# Substitutions in a nanobody against an archaeal DUF424 domain-containing protein

Target, DUF424 domain-containing protein: MPQLSRKEKGSEIVITICDSELFGENFQEGDVKLEIDESFYGGEEATVDECLDALKEATIANMVGSIVEHAIEIGYVDPENVLEVEGVPHAQMARL

Starting nanobody binder, numbered sequentially: QVQLQESGGGLVQAGGSLRLSCAVSGSNLILFEMGWYRQAPGKQREFVASISLRGSTDYRDSVKGRFTISRDNAKNTVYLQMNSLKPEDTAVYYCNANQNWGGGSGLYVEYWGQGTQVTVSS

A model of the two together, with the target as the first chain:
């Protein structure tokens, strides 16, 4: 189940979307580490459609898990920019 | 596979200028905070300059006013314009890309180029 959070950091609107079953997990392949901190990624359960709508307001978005394929499908994420760490997809989006 | 390739190094007289380039392949430059570091033989690698996603820059004090970092997102390239070069600027210069975003995202990805030698003679 994806959880969605919205937070502000300086001038950024930071949206995070992460499957809740990944909370507290740490993944590593070589020098790439992915640490799923619930304090950063935790939020409210949200549908895929709610998550994709939230991405519209993001200046930065961090997406981990099942939402990534959906973000690719609607064109928010280029598959070339997805990092997969121990089978877990991570994608970022930024708007200037 | 994100890769960084530096170019533009060389031998230059004191007071001269060089422009270093760092080409990013395998990902989009906009996703990274970019920086330049340098290392002289037998010394620790030291910070030179950085540029954020929004174009905000930071510099080592000893290079302020002489060096300018910039990014060209359309060319997927970061530059370091080095003016008024001094012998103390002699080092291997490394391009750095990271997606740590101040350590908040939990994604710890750092990429380094192989370096380009800058030699400033008196």
């Amino acid at each position: 189940m994806p959880q969605l959070s919205r937070k502000e950091k300086g001038s950024e609107i930071v949206i995070t979307i992460c499957d809740s079953e990944l909370f507290g997990e740490n993944f590593q392949e070589g020098d790439v580490k992915l640490e799923i901190d619930e304090s950063f990624y935790g939020g409210e359960e949200a549908t895929v459609d709610e998550c994709l709508d939230a991405l519209k307001e993001a200046t930065i978005a961090n997406m981990v898990g099942s939402i990534v394929e959906h973000a690719i499908e609607i064109g928010y994420v280029d598959p070339e920019n997805v990092l997969e760490v121990e089978g877990v997809p991570h994608a970022q989006m930024a708007r200037l | 596979q994100v890769q960084l390739q530096e170019s533009g190094g060389g031998l230059v007289q004191a007071g001269g200028s060089l422009r270093l380039s760092c080409a990013v392949s395998g990902s989009n430059l906009i996703l990274f905070e970019m920086g330049w570091y340098r290392q002289a033989p037998g010394k620790q690698r030291e910070f030179v300059a950085s540029i954020s996603l929004r174009g905000s820059t930071d510099y080592r004090d000893s290079v302020k006013g002489r060096f300018t970092i910039s990014r060209d997102n359309a060319k997927n390239t970061v530059y370091l314009q080095m003016n008024s070069l001094k012998p103390e600027d002699t080092a291997v210069y490394y391009c750095n890309a990271n997606q740590n975003w101040g350590g908040g995202s939990g994604l710890y990805v750092e990429y380094w180029g192989q370096g380009t030698q800058v030699t400033v003679s008196s």

All structures and binding effects reported here are computed, not measured.

## Variant 1

Aspartate in place of Leu31, in CDR1, is predicted to leave the binder holding the target less tightly. Leucine lies against target Asn81 and Gln92, whereas the variant has no reliable pose. A short, charged side chain may be costly to bury here. The starting design remains the template, the best design so far.

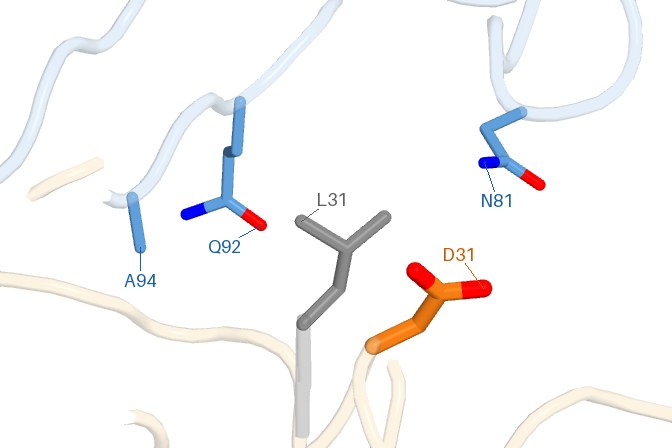
Aspartate (orange) in place of Leu31 (gray), with target Asn81, Gln92 and Ala94 (blue). In every panel, a dashed line is a polar contact in that particular model; only those that persist from model to model count as bonds in the text.

## Variant 2

According to the prediction, threonine in place of Ser105 with phenylalanine in place of Leu107 makes the binder worse at holding the target. In the template's CDR3, Ser105 contacts target Phe40 and Tyr41, and Leu107 nestles against target Leu34, Leu83 and His90. The variant cannot be placed confidently, so crowding at either position is only a possibility.

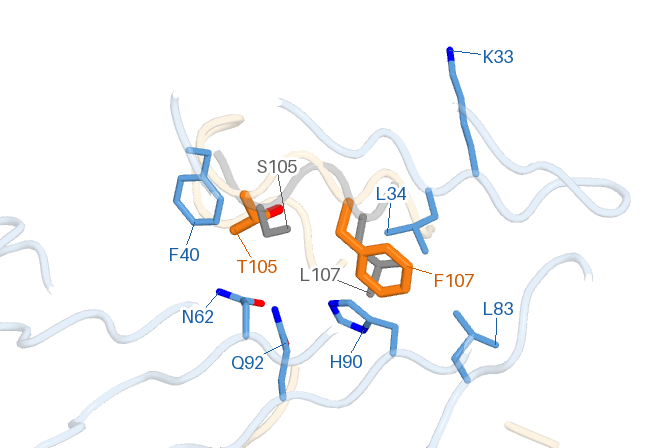
Threonine in place of Ser105 and phenylalanine in place of Leu107, with target Leu34, Phe40, Leu83 and His90.

## Variant 3

With aspartate in place of Gly102, in CDR3, the modelled association is stronger than in the template. Glycine only grazes target Lys9, and aspartate grazes both Lys9 and Phe40. Attraction between carboxylate and lysine is plausible, but such light contacts do not establish a cause. Asp102 is carried forward.

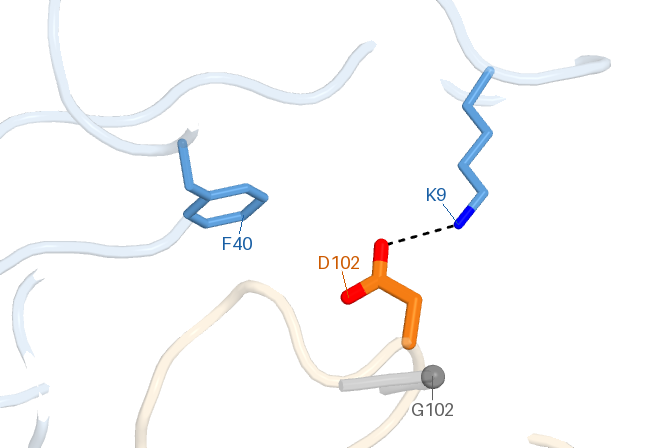
Aspartate in place of Gly102, with target Lys9 and Phe40.

## Variant 4

Proline in place of Ser105 has an unfavorable computed effect on binding. Serine makes a backbone hydrogen bond to target Tyr41, and no dependable pose emerges for the variant. Proline removes the amide hydrogen and restricts the backbone, which the loop in this template may not accommodate.

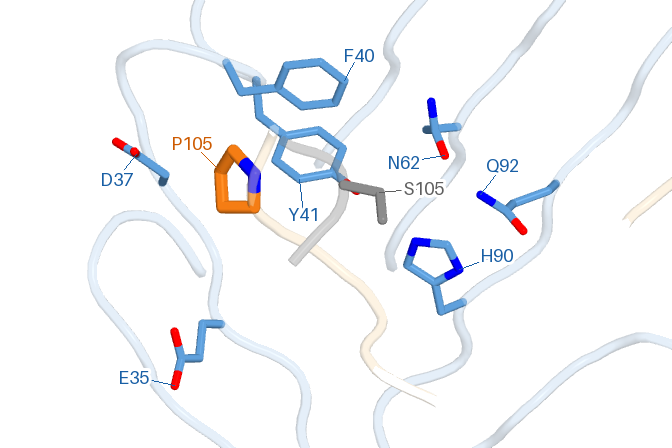
Proline in place of Ser105, overlaid on the template's pose, with target Asp37, Phe40 and Tyr41.

## Variant 5

Versus the template, a binder with methionine in place of Leu31 and glycine in place of Ser105 is predicted to bind worse. Methionine keeps target Gln92 but trades Asn81 for Met93. Glycine gives up the hydrogen bond and merely brushes target Phe40, Tyr41 and Asn62. Both add flexibility, and either could account for the loss.

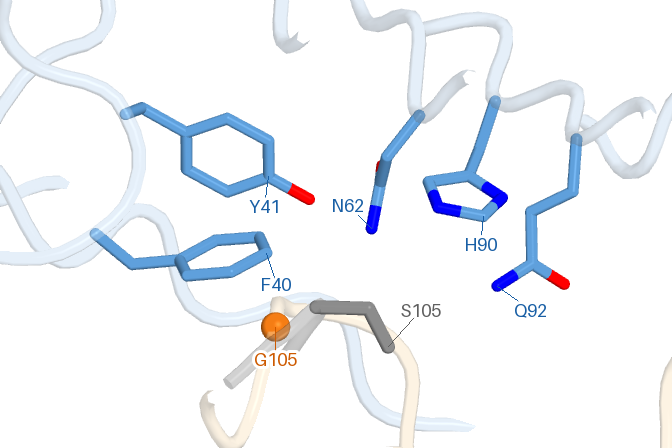
Glycine in place of Ser105, with target Phe40, Tyr41 and Asn62.

## Variant 6

Isoleucine in place of Leu107 is expected to loosen the binder's hold on the target. Both isomers touch target Leu34, Leu83 and His90, so the contacts do not explain the difference. Branching nearer the backbone may fit this largely hydrophobic patch less well.

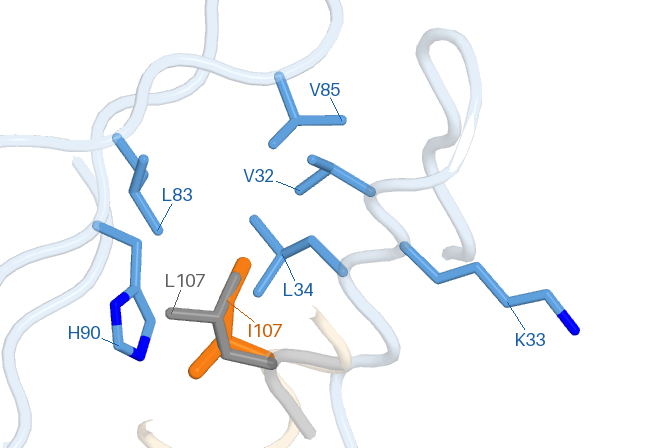
Isoleucine in place of Leu107, with target Leu34, Leu83 and His90.

## Variant 7

According to the prediction, proline in place of Gly106, in CDR3, makes the binder worse at holding the target. The main-chain hydrogen bond with target Glu35 survives, and the ring reaches target Leu34, Tyr41, Asn62, Val64 and His90. However, binder Ser27 loses its hydrogen bond to target Asn81, binder Trp101 leaves target Gln92, and the backbone bond to Tyr41 passes from binder Ser105 to Gly104. The rearrangement seems to cost more than the new packing repays.

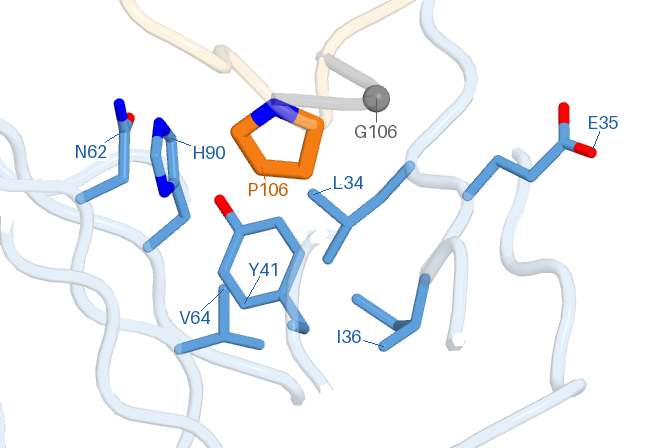
Proline in place of Gly106, with target Leu34, Glu35, Tyr41, Asn62, Val64 and His90.

## Variant 8

With alanine in place of Gly106, predicted binding is far weaker than in the template. Glycine pairs its backbone with that of target Glu35, while the variant lacks a trustworthy pose. Together with the proline result, this suggests that the position needs glycine's small size or backbone freedom.

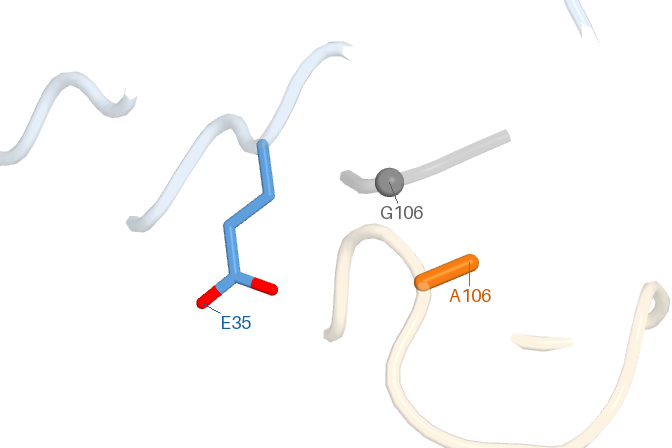
Alanine in place of Gly106, overlaid on the template's pose, with target Glu35.

## Variant 9

Asparagine in place of Leu31 with threonine in place of Ser105 is computed to be strongly unfavorable for binding. Leucine packs against target Asn81 and Gln92, and serine's backbone bonds to target Tyr41. The variant's placement is uncertain, so neither the fate of these contacts nor the share of each substitution is known.

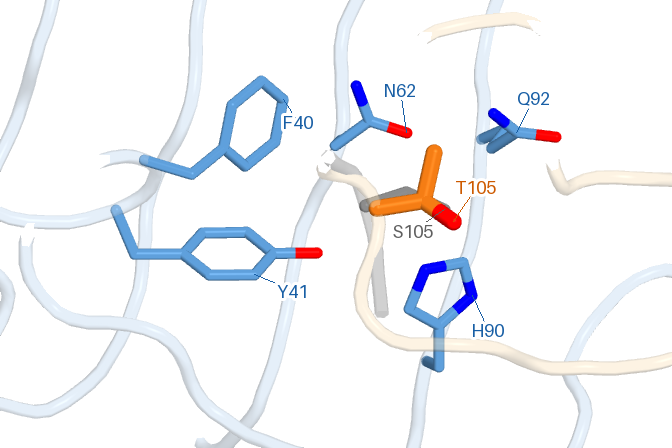
Threonine in place of Ser105, with target Phe40, Tyr41 and Asn62.

## Variant 10

Versus the template, a binder with proline in place of Gln99 and isoleucine in place of Trp101 is predicted to bind better. Both CDR3 positions keep their partners: proline hydrogen-bonds to target Gln92, now through the backbone, and isoleucine rests on target Ile60 and Gln92.

Binder Leu31 leaves target Asn81 but gains Met93 and a backbone hydrogen bond to Gln92. In CDR2, Leu53 reaches target Ile60, while Arg54 loses a hydrogen bond to the backbone of target Thr59. A stiffer, less bulky CDR3 may let the neighboring loops settle closer, though neither substitution can be credited alone. Both join Asp102 in the template.

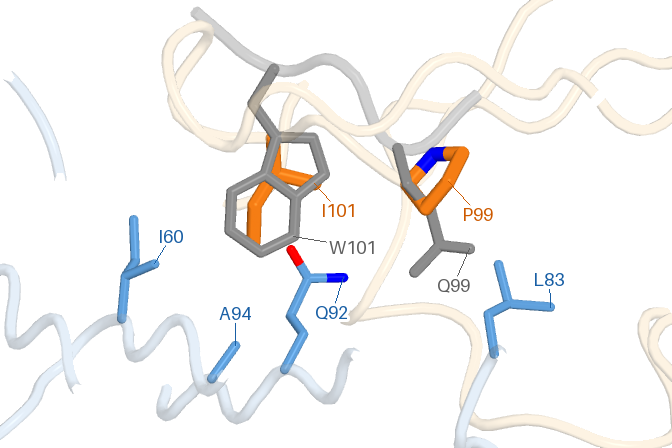
Proline in place of Gln99 and isoleucine in place of Trp101, with target Ile60 and Gln92.

## Variant 11

Phenylalanine in place of Leu31 is expected to leave the binder attached much less tightly. The ring keeps target Gln92, Met93 and Ala94 and adds Asn81, but the backbone hydrogen bond to Gln92 disappears. Binder Ser27, Ile30 and Leu53 lose their interactions with target Asn81, Ala94 and Ile60, respectively. The larger side chain may wedge the surfaces apart, and a new backbone bond from binder Ser105 to target His90 does not compensate.

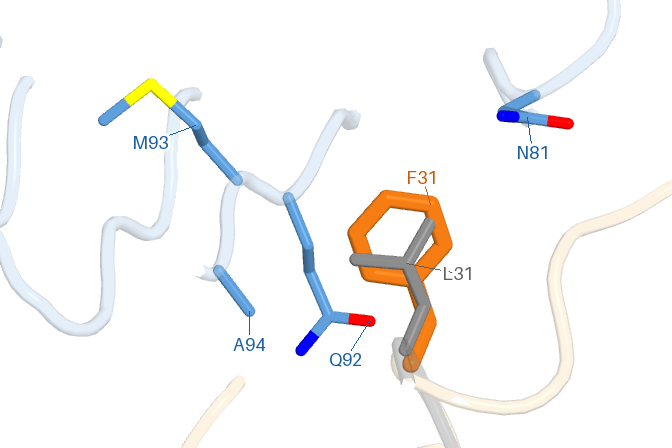
Phenylalanine in place of Leu31, with target Asn81, Gln92, Met93 and Ala94.

## Variant 12

According to the prediction, leucine in place of Ser105 makes the binder far worse at holding the target. It retains the backbone bond to target Tyr41 and adds packing on Asn62 and His90. Yet binder Leu107 loses His90, binder Asp102 loses target Ile60, and binder Leu31 no longer hydrogen-bonds to target Gln92. The new leucine may compete with Leu107 for space.

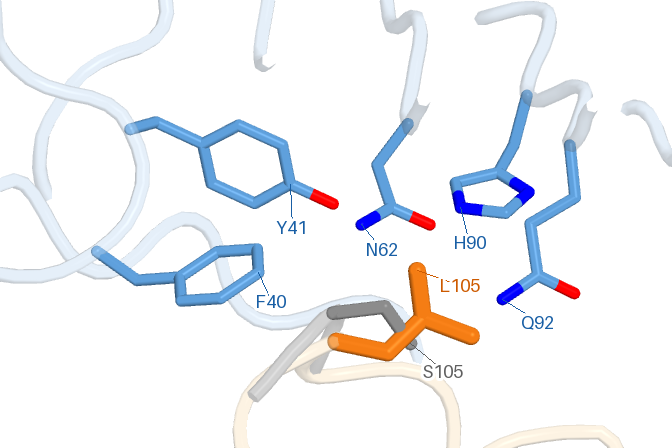
Leucine in place of Ser105, with target Tyr41, Asn62 and His90.

## Variant 13

With tryptophan in place of Leu31, the modelled association is much weaker than in the template. Like phenylalanine, it covers target Asn81, Gln92, Met93 and Ala94 but forfeits leucine's backbone bond to Gln92. Binder Asp102 also loses its hydrogen bond to target Asn62. Aromatic rings appear too bulky for this site.

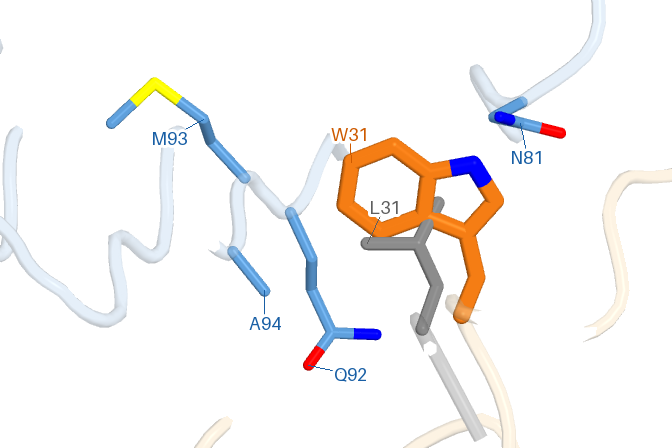
Tryptophan in place of Leu31, with target Asn81, Gln92, Met93 and Ala94.

## Variant 14

Tyrosine in place of Asn28 with threonine in place of Leu53 has a strongly unfavorable predicted effect. Position 28, in CDR1, makes no lasting target contact before or after. Leu53 lies on target Ile60, Ala94 and Leu96, a hydrophobic patch that the smaller, polar threonine fails to hold. Hydrogen bonds from binder Ser27, Leu31 and Arg54 to target Asn81, Gln92 and Arg95, respectively, also vanish. The contacts point toward position 53, but this variant does not isolate it.

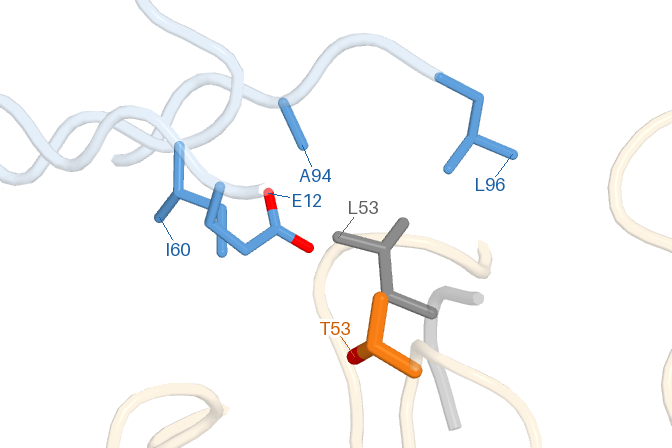
Threonine in place of Leu53, with target Ile60, Ala94 and Leu96.

## Variant 15

Versus the template, a binder with tyrosine in place of Ser27 and glycine in place of Val109 is computed to bind far worse. In CDR1, tyrosine exchanges a hydrogen bond to target Asn81 for packing on Asn81, Val82 and Leu83. In CDR3, glycine abandons target Val32 and only skims Asp31, although binder Tyr111 takes up Val32. Binder Leu31 loses its bond to target Gln92, and binder Asp102 its interactions with target Ile60 and Asn62. Either substitution could drive this broad disturbance.

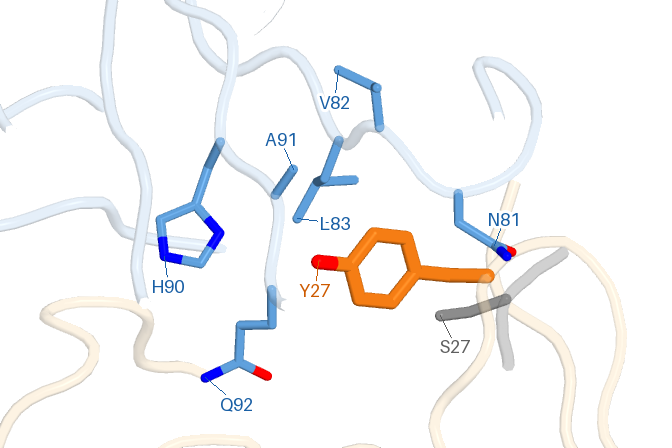
Tyrosine in place of Ser27, with the template overlaid on the new pose and target Asn81, Val82 and Leu83 shown.

## Variant 16

Proline in place of Ser105 is predicted to leave the binder holding the target much more tightly. Serine's backbone bond to target Tyr41 gives way to packing against target Asp37 and Phe40. Binder Arg54 gains packing on target Glu12, and binder Asp102 shifts from target Ile60 to Val14.

The same substitution is unfavorable in variant 4, whose template differs only in having Gln99 and Trp101. With those replaced, proline may fix the loop in a shape that presents its ring to the aromatic Phe40. Pro105 enters the template.

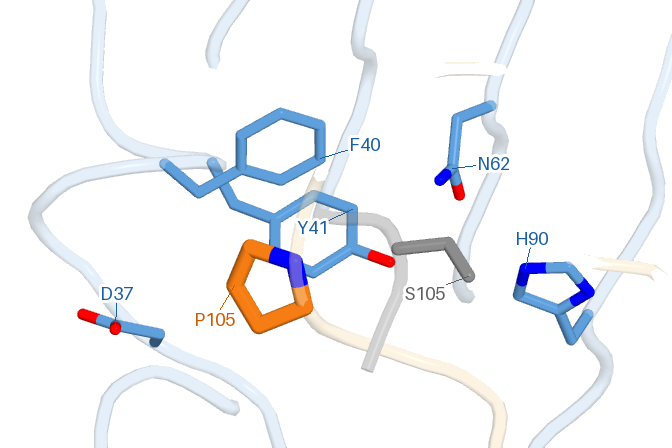
Proline in place of Ser105, with target Asp37, Phe40 and Tyr41.

## Variant 17

According to the prediction, valine in place of Ile101 makes the binder far worse at holding the target. Isoleucine spans target Ile60 and Gln92, whereas valine reaches only Ile60, and binder Asp102 loses target Val14. Since tryptophan also touches both partners, valine is probably too short.

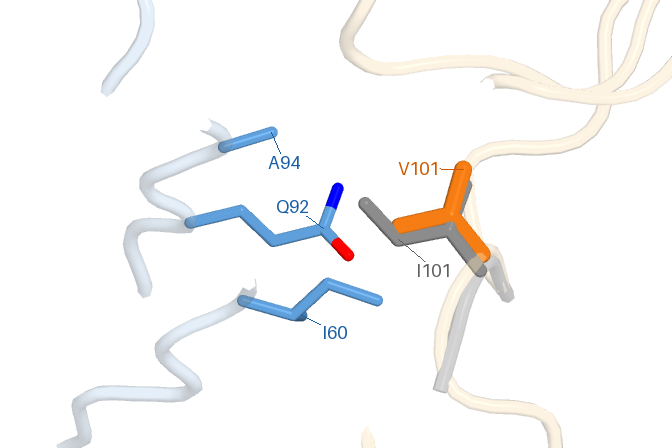
Valine in place of Ile101, with target Ile60, Gln92 and Ala94.

## Variant 18

With glutamate in place of Leu53, computed binding is far weaker than in the template. Leucine's packing on target Ile60, Ala94 and Leu96 is gone, and glutamate finds no stable partner. Binder Leu31 loses its hydrogen bond to target Gln92, and binder Arg54 and Ile101 lose packing on target Glu12 and Gln92, respectively. As with threonine, a polar side chain seems ill suited to this hydrophobic patch.

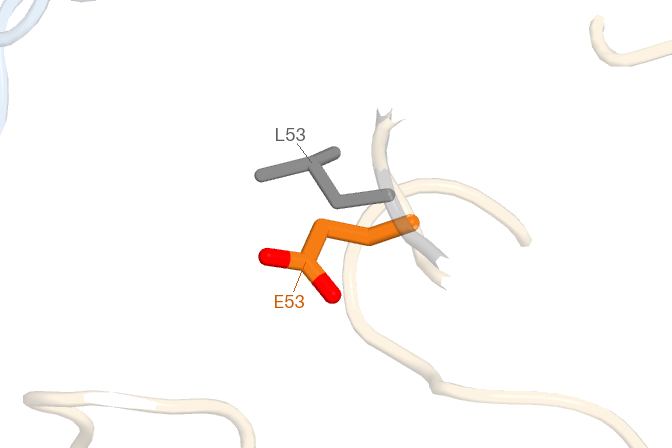
Glutamate in place of Leu53, with the template overlaid on the new pose.

## Final design and target preferences

The best design is variant 16, which carries Pro99, Ile101, Asp102 and Pro105. It is predicted to bind far better than the starting nanobody, and its interface is modelled with confidence.

Final sequence: QVQLQESGGGLVQAGGSLRLSCAVSGSNLILFEMGWYRQAPGKQREFVASISLRGSTDYRDSVKGRFTISRDNAKNTVYLQMNSLKPEDTAVYYCNANPNIDGGPGLYVEYWGQGTQVTVSS

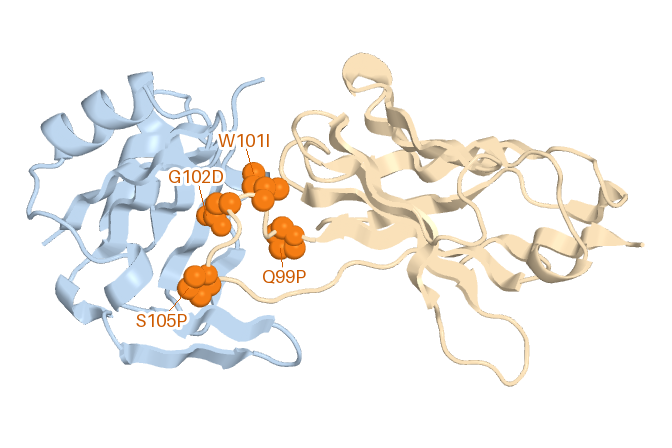
The final complex, with the target pale blue, the binder pale orange and the substituted side chains as orange spheres.

In CDR1 and CDR2, the predictions favor medium-sized aliphatic side chains: Leu31 against target Asn81, Gln92 and Met93, and Leu53 on target Ile60, Ala94 and Leu96. Binder Ile30 shares that patch, binder Ser27 hydrogen-bonds to target Asn81, and binder Arg54 forms a salt bridge with target Glu12, though none of these three is tested alone.

In CDR3, they favor Pro99 together with Ile101 at target Gln92, Asp102 near target Lys9, Val14 and Asn62, and, in that setting, Pro105 against target Asp37 and Phe40. Binder Gly106 and Tyr108 pair with the backbone of target Glu35 and Lys33, while binder Leu107 covers target Leu83 and His90, and binder Val109 covers target Val32.

The predictions disfavor aspartate or aromatic rings at binder position 31, polar residues at 53, a shorter side chain at 101, leucine at 105, replacing Gly106, and isoleucine at 107. They favor a close fit across all three loops over added bulk that gains local contacts at its neighbors' expense.